User: How does this starting design, an 81-residue minibinder, sit on its target, a bacterial antibiotic biosynthesis monooxygenase?

Starting design: QKERLRKLREFLFLAGDLLTGKLTEKEREETIDKLIKGAKELGEELTKEEFEEAAKNDNPESPVYPFTFEVMVEKDELKQQ

Target: MAISSMILSLSATEAIAANASPMVRIAEIEVDPDQLAAYKAILAEEQEASVRLEPGVLMLHSVAIAAQPNQIRLLEVYADRAAYEAHIRSSHFVKYKTSTERMVRSLKLIETTPILLCAKAAADSKSLVPTCR

Structure prediction before any mutation:
Amino acid sequence: MAISSMILSLSATEAIAANASPMVRIAEIEVDPDQLAAYKAILAEEQEASVRLEPGVLMLHSVAIAAQPNQIRLLEVYADRAAYEAHIRSSHFVKYKTSTERMVRSLKLIETTPILLCAKAAADSKSLVPTCR
Amino acid sequence: QKERLRKLREFLFLAGDLLTGKLTEKEREETIDKLIKGAKELGEELTKEEFEEAAKNDNPESPVYPFTFEVMVEKDELKQQ
Repeated sequence: MAISSMILSLSATEAIAANASPMVRIAEIEVDPDQLAAYKAILAEEQEASVRLEPGVLMLHSVAIAAQPNQIRLLEVYADRAAYEAHIRSSHFVKYKTSTERMVRSLKLIETTPILLCAKAAADSKSLVPTCR
Repeated sequence: QKERLRKLREFLFLAGDLLTGKLTEKEREETIDKLIKGAKELGEELTKEEFEEAAKNDNPESPVYPFTFEVMVEKDELKQQ
């Protein structure tokens, strides 16, 4: 019967709409150049685990500044502050933080007010409709 | 204040060594013994099994992780004083 499928679809839609106040930060990270390759591997593992395991971690995008590759910029999007607080207590975050503490020369966390957060569906998705919030 | 900050920093140093997974079996056992003692001095009773599971990533629900986060927070708060 299609009623069960419609009920599940409406529940997922309602959960998405309930994320009306995302918490968005930019991290600026200066890494010891001699440890940059190790740092990037540890950060990537933590980011992958966070997005896969935590429904409240909506996006983690990190980049190295091309002209200054030890300067990392990370855009972080959490469903709300409670999601962020769960994230920083997770096993994968704690492993990242303790493992990289001696590799990071400075960290700056910048609170932001989002203008609009848009992305296209993943390349292997059958949906081509972009999402914006 | 200075003695507590030293204990917090020592715990974090040992936790980082444990969680990176680069210790020999003997070094891991010695590090866990120190972590158990250090956690108790900081007010938390954690078991050898809990640290072993954390070191091997066998239990993501381990209390070692949230406790280690609390240690990081207190260390930063005392450092600012």

Model: It lays helices 1 and 4 against a helical stretch of the target. From binder helix 1, Phe13, Leu19 and Thr20 rest on target Arg102, Lys95 and Ser99, respectively, and the binder's loop residue Asn57 also meets Lys95. From helix 4, Tyr65 covers target Ser91, Val94 and Lys95, Thr68 touches Val94, Phe69 lies against Ile88 and Arg89, and Met72 meets Lys97. Binder Lys75 forms a salt bridge with target Glu101.

All structures and outcomes here are computed predictions, not laboratory measurements. Each trial makes a substitution in the parent, the best binder design so far.

User: What does Thr68Ile do?

Model: It comes out ahead in the prediction and is carried forward. Like threonine, isoleucine rests on target Val94, and its wholly nonpolar side chain probably suits valine better. Elsewhere, binder Phe13 gains contact with target Glu101, while binder Tyr65 leaves target Lys95.

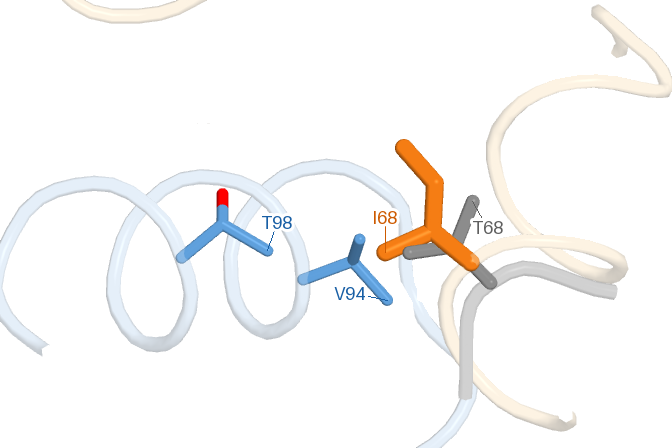
Thr68Ile, with the old side chain gray, the new one orange, and target Val94 and Thr98 blue. Dashes in these pictures mark polar contacts in a single prediction; a bond that most other predictions lack is treated as absent in the text.

User: And Phe69Leu?

Model: This falls behind the parent. The ring lies against target Ile88 and Arg89, whereas with leucine the binder cannot be placed reliably. A smaller side chain may cover that surface too poorly.

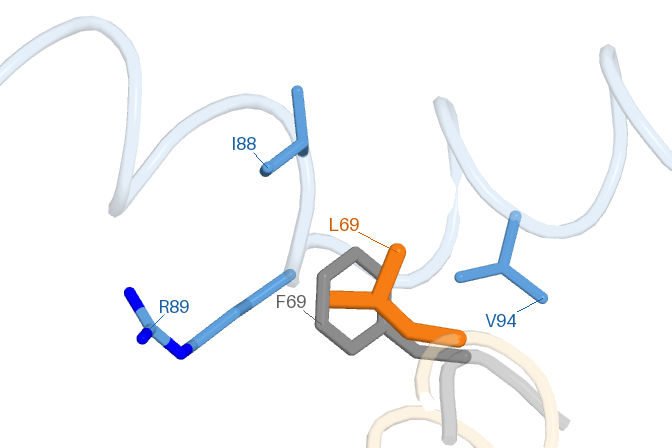
Phe69Leu beside target Ile88, Arg89 and Val94.

User: What about Lys75Glu?

Model: It comes out ahead and joins Thr68Ile in the parent. The salt bridge to target Glu101 disappears, glutamate finds no lasting partner, and binder Phe13 also loses Glu101. These contacts do not explain the gain.

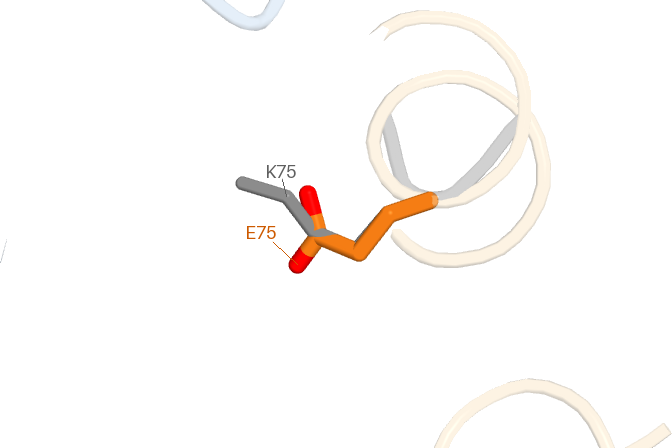
Lys75Glu, with the old binder laid onto the new pose and no target residue near enough to draw.

User: How does Phe69Glu fare?

Model: It lands far behind. The ring's packing against target Ile88 and Arg89 gives way to an uncertain pose. Taken with leucine, this suggests that a broad nonpolar surface matters more here than a charge complementary to arginine.

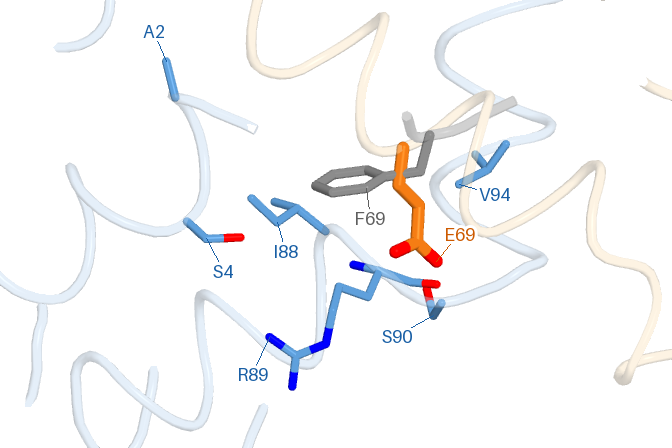
Phe69Glu among target residues including Ile88, Arg89, Ser90 and Val94.

User: What happens with Ala15Ser in helix 1?

Model: The prediction puts it behind. Both side chains only graze target Thr98, so the contacts offer no explanation. Serine's lower tendency to form helices may contribute.

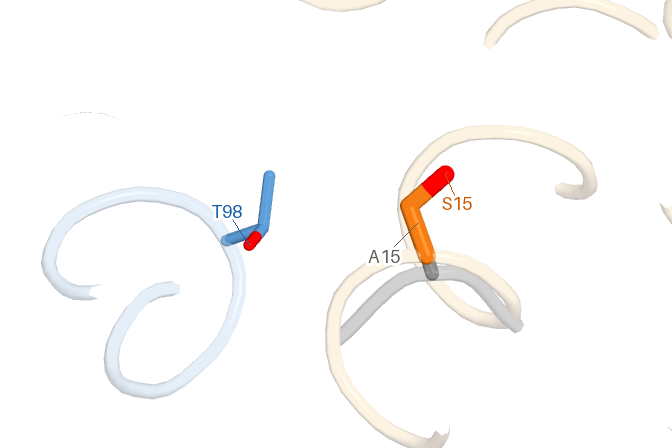
Ala15Ser next to target Thr98.

User: And Asp76Asn in helix 4?

Model: That comes out far behind. In this parent, aspartate touches target Met6 and hydrogen-bonds to its backbone; with asparagine, the binder's placement is doubtful. Their shapes are similar, so the negative charge probably matters.

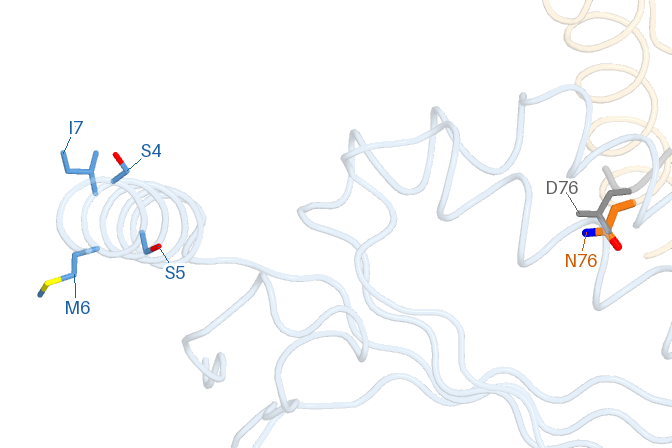
Asp76Asn with target Ser4, Ser5, Met6 and Ile7.

User: What does Val73Trp do?

Model: It ends up behind the parent. Valine, in helix 4, nestles against target Ile3, while tryptophan holds no consistent contact. The large ring may not fit there.

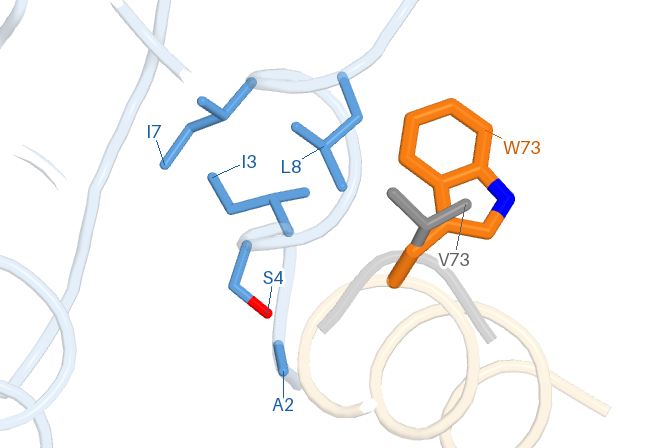
Val73Trp near target Ala2, Ile3, Ser4, Ile7 and Leu8.

User: How about Asp17Lys?

Model: This trial falls far behind. Aspartate reaches from helix 1 to form a salt bridge with target Arg102, and with lysine no dependable pose emerges. Attraction has presumably become repulsion.

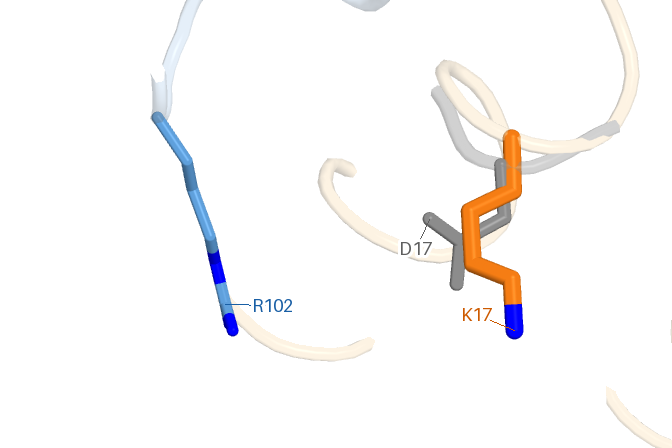
Asp17Lys beside target Arg102.

User: And Val73Tyr?

Model: Tyrosine comes out far behind. Valine's fit against target Ile3 is replaced by an uncertain arrangement of the whole binder. Both aromatic substitutions suggest a preference for something compact, though size alone cannot explain why tyrosine fares worse.

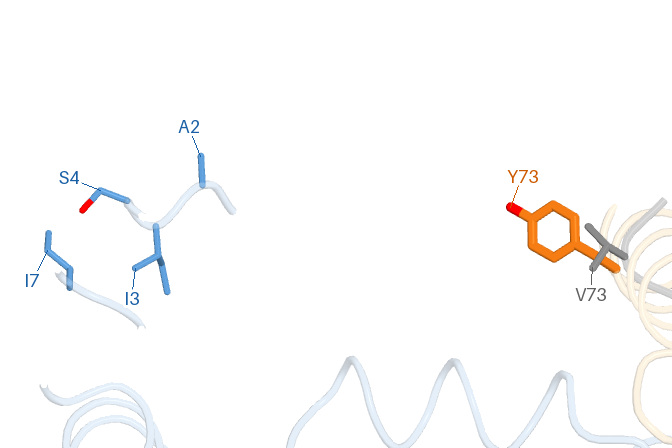
Val73Tyr with target Ala2, Ile3, Ser4 and Ile7.

User: What comes of Leu12Gly?

Model: The prediction places it far behind. Leucine only brushes target Thr98, yet without it the pose is unreliable. Glycine removes the side chain and frees the backbone, which may destabilize helix 1.

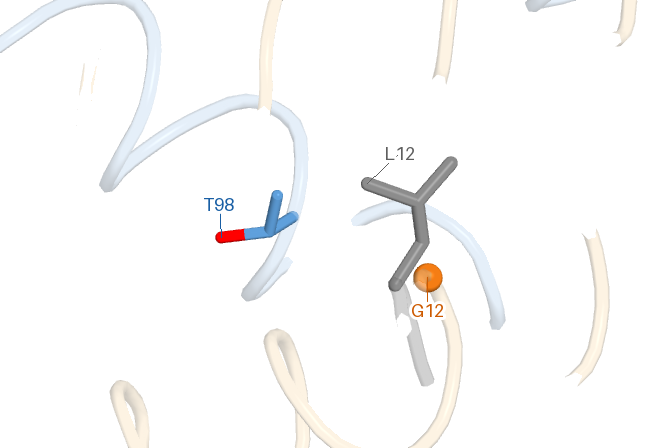
Leu12Gly near target Thr98.

User: What about Asp76Phe?

Model: It finishes far behind. Aspartate's contact with target Met6 gives way to an ill-defined pose. Phenylalanine has neither the charge nor the oxygens that accept the backbone hydrogen bond, a plausible cause.

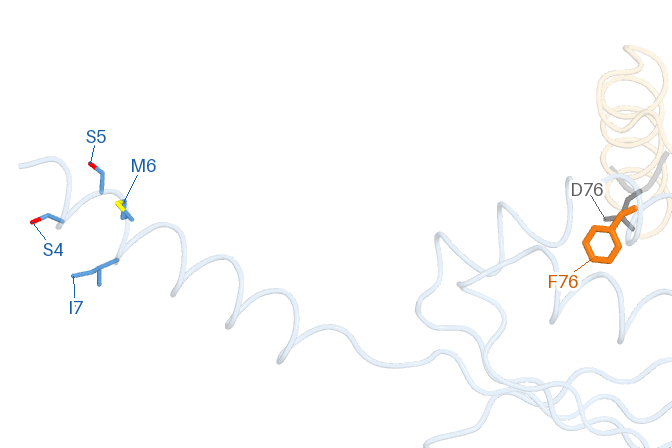
Asp76Phe alongside target Ser4, Ser5, Met6 and Ile7.

User: How does Gly16His do?

Model: Far behind the parent. Glycine lightly touches target Thr98 and Ser99, and the histidine variant has no trustworthy placement. Helix 1 may pass too close to the target here to admit a ring.

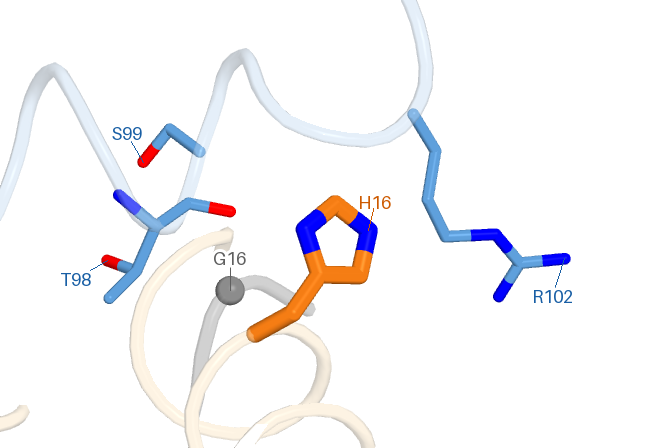
Gly16His with target Thr98, Ser99 and Arg102.

User: And Met72Ser?

Model: This substitution comes out far behind. In the parent, methionine lies against target Ile7 and Lys97; serine leaves the pose in doubt. A short, polar side chain probably cannot fill the same space.

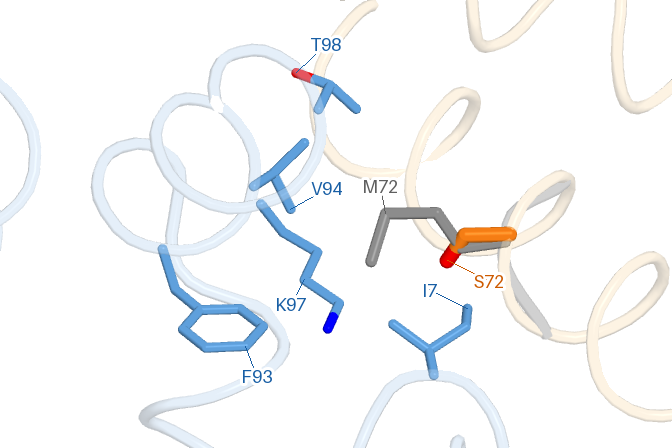
Met72Ser laid onto the earlier design's pose, with target Ile7, Phe93, Val94, Lys97 and Thr98.

User: What does Glu77Trp do?

Model: It drops far behind. Glutamate, in helix 4, just skims target Ala2, and tryptophan keeps no regular contact. So small a change in contacts does not account for the result.

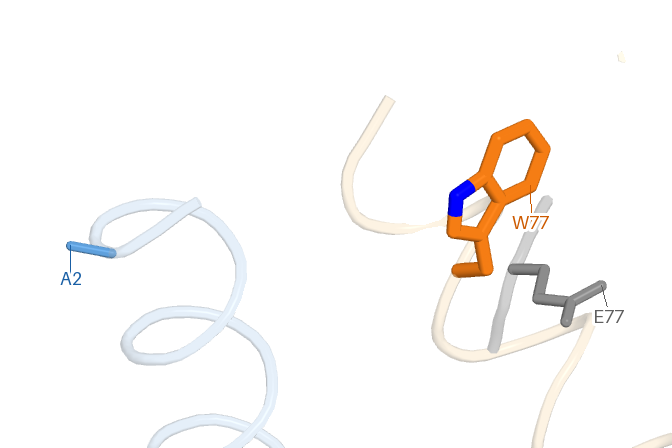
Glu77Trp near target Ala2.

User: How about Pro66Lys?

Model: It comes out far ahead and becomes the parent. Neither residue holds a contact with the target, but the pose shifts. Binder Arg9 gains a salt bridge with target Glu101, and binder Leu12 and Phe13 settle against that same glutamate, while Phe13 loses a backbone hydrogen bond to target Arg102. Proline constrains the backbone, so replacing it may let helix 4 adjust and reposition helix 1. This trial cannot separate losing proline from gaining lysine.

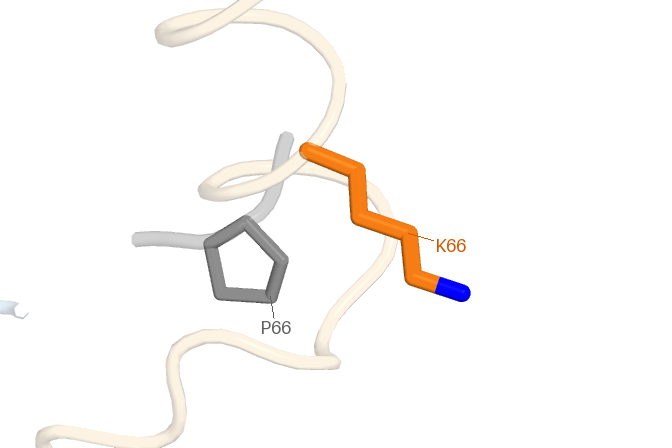
Pro66Lys, with no target residue close enough to draw.

User: What happens with Asp76Lys?

Model: The prediction leaves it far behind. In the shifted parent, aspartate forms a salt bridge with target Lys97, whereas lysine has no stable partner and is probably repelled. Binder Leu12 and Asp58 also lose target Glu101 and Ser91, respectively, and binder Lys79 no longer sits near Lys97.

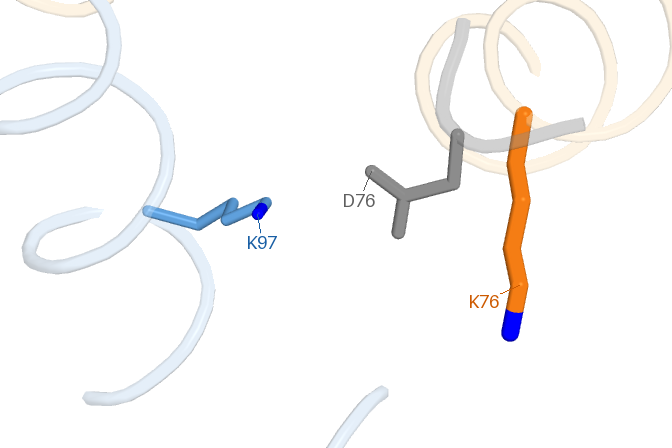
Asp76Lys beside target Lys97.

User: And Tyr65Arg?

Model: Arginine comes out far behind. Tyrosine covers target Ser91 and Val94, and without it the binder's position is unresolved. A flexible, charged chain is likely a poor substitute for a flat ring against valine.

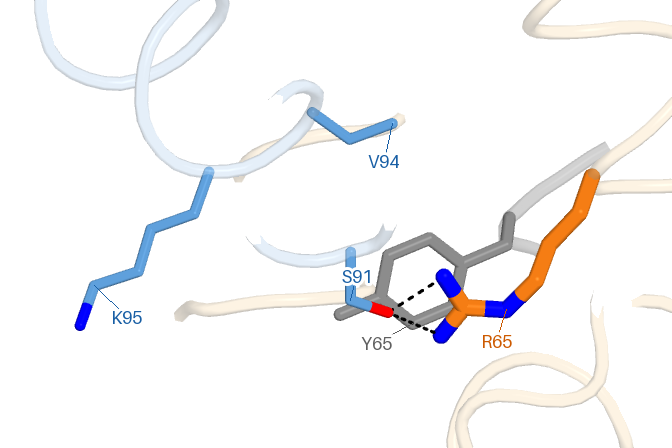
Tyr65Arg with target Ser91, Val94 and Lys95.

User: What about Phe13Asp?

Model: It falls far behind the parent. Phenylalanine spans target Glu101 and Arg102; aspartate keeps only Arg102, and the pose moves. Binder Tyr65 and Phe69 pick up target Lys95 and Val94, but binder Leu12, Ala15 and Met72 lose target Glu101, Thr98 and Phe93, respectively. The ring probably covers the carbon stems of the charged pair, whereas aspartate is smaller and may repel Glu101.

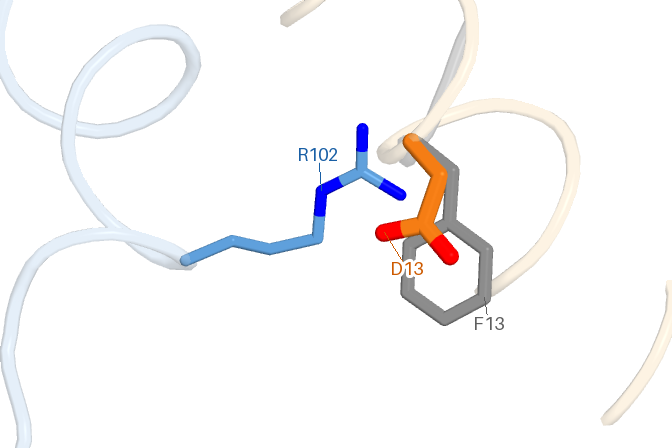
Phe13Asp near target Arg102, with the old binder laid onto the new pose.

User: Which design is best overall?

Model: The one carrying Pro66Lys, Thr68Ile and Lys75Glu. It comes out far ahead of the start, with a confidently predicted interface.

Its sequence: QKERLRKLREFLFLAGDLLTGKLTEKEREETIDKLIKGAKELGEELTKEEFEEAAKNDNPESPVYKFIFEVMVEEDELKQQ

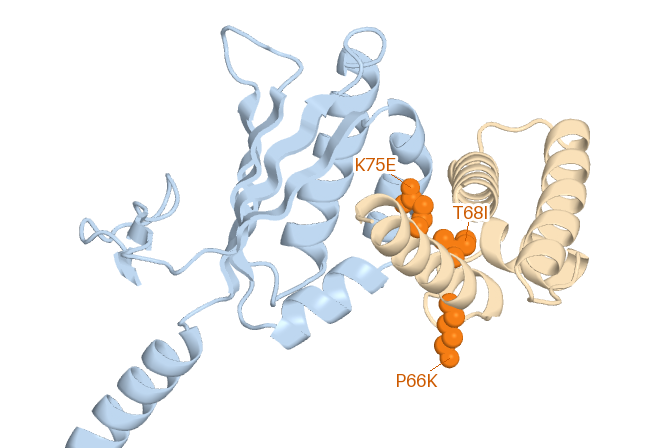
The final complex, with the target pale blue, the binder pale orange, and the side chains from Pro66Lys, Thr68Ile and Lys75Glu as orange spheres.

User: What does this target want from a binder?

Model: The predictions favor nonpolar packing flanked by salt bridges. On binder helix 4, that means aromatic Tyr65 over target Ser91 and Val94, aromatic Phe69 against Ile88 and Arg89, nonpolar Ile68 on Val94, and long Met72 reaching Phe93, Val94 and Lys97. On helix 1, hydrophobic Leu12 and Phe13 lie along target Glu101, with small Ala15 and Gly16 nearby.

Acidic side chains are favored at binder positions 17 and 76, facing target Arg102 and Lys97. Binder Arg9 and Lys79 pair with target Glu101, and binder Asp58 and Leu19 meet target Lys95, though no trial tests those positions. Lysine is favored over proline at binder position 66, and glutamate over lysine at 75, even though it ends up near the like charge of target Glu101.

In the binder, the predictions argue against replacing the interface rings, shortening Leu12 or Met72, putting serine at 15, removing the negative charge at 17 or 76, and adding bulky rings at 16, 73 or 77.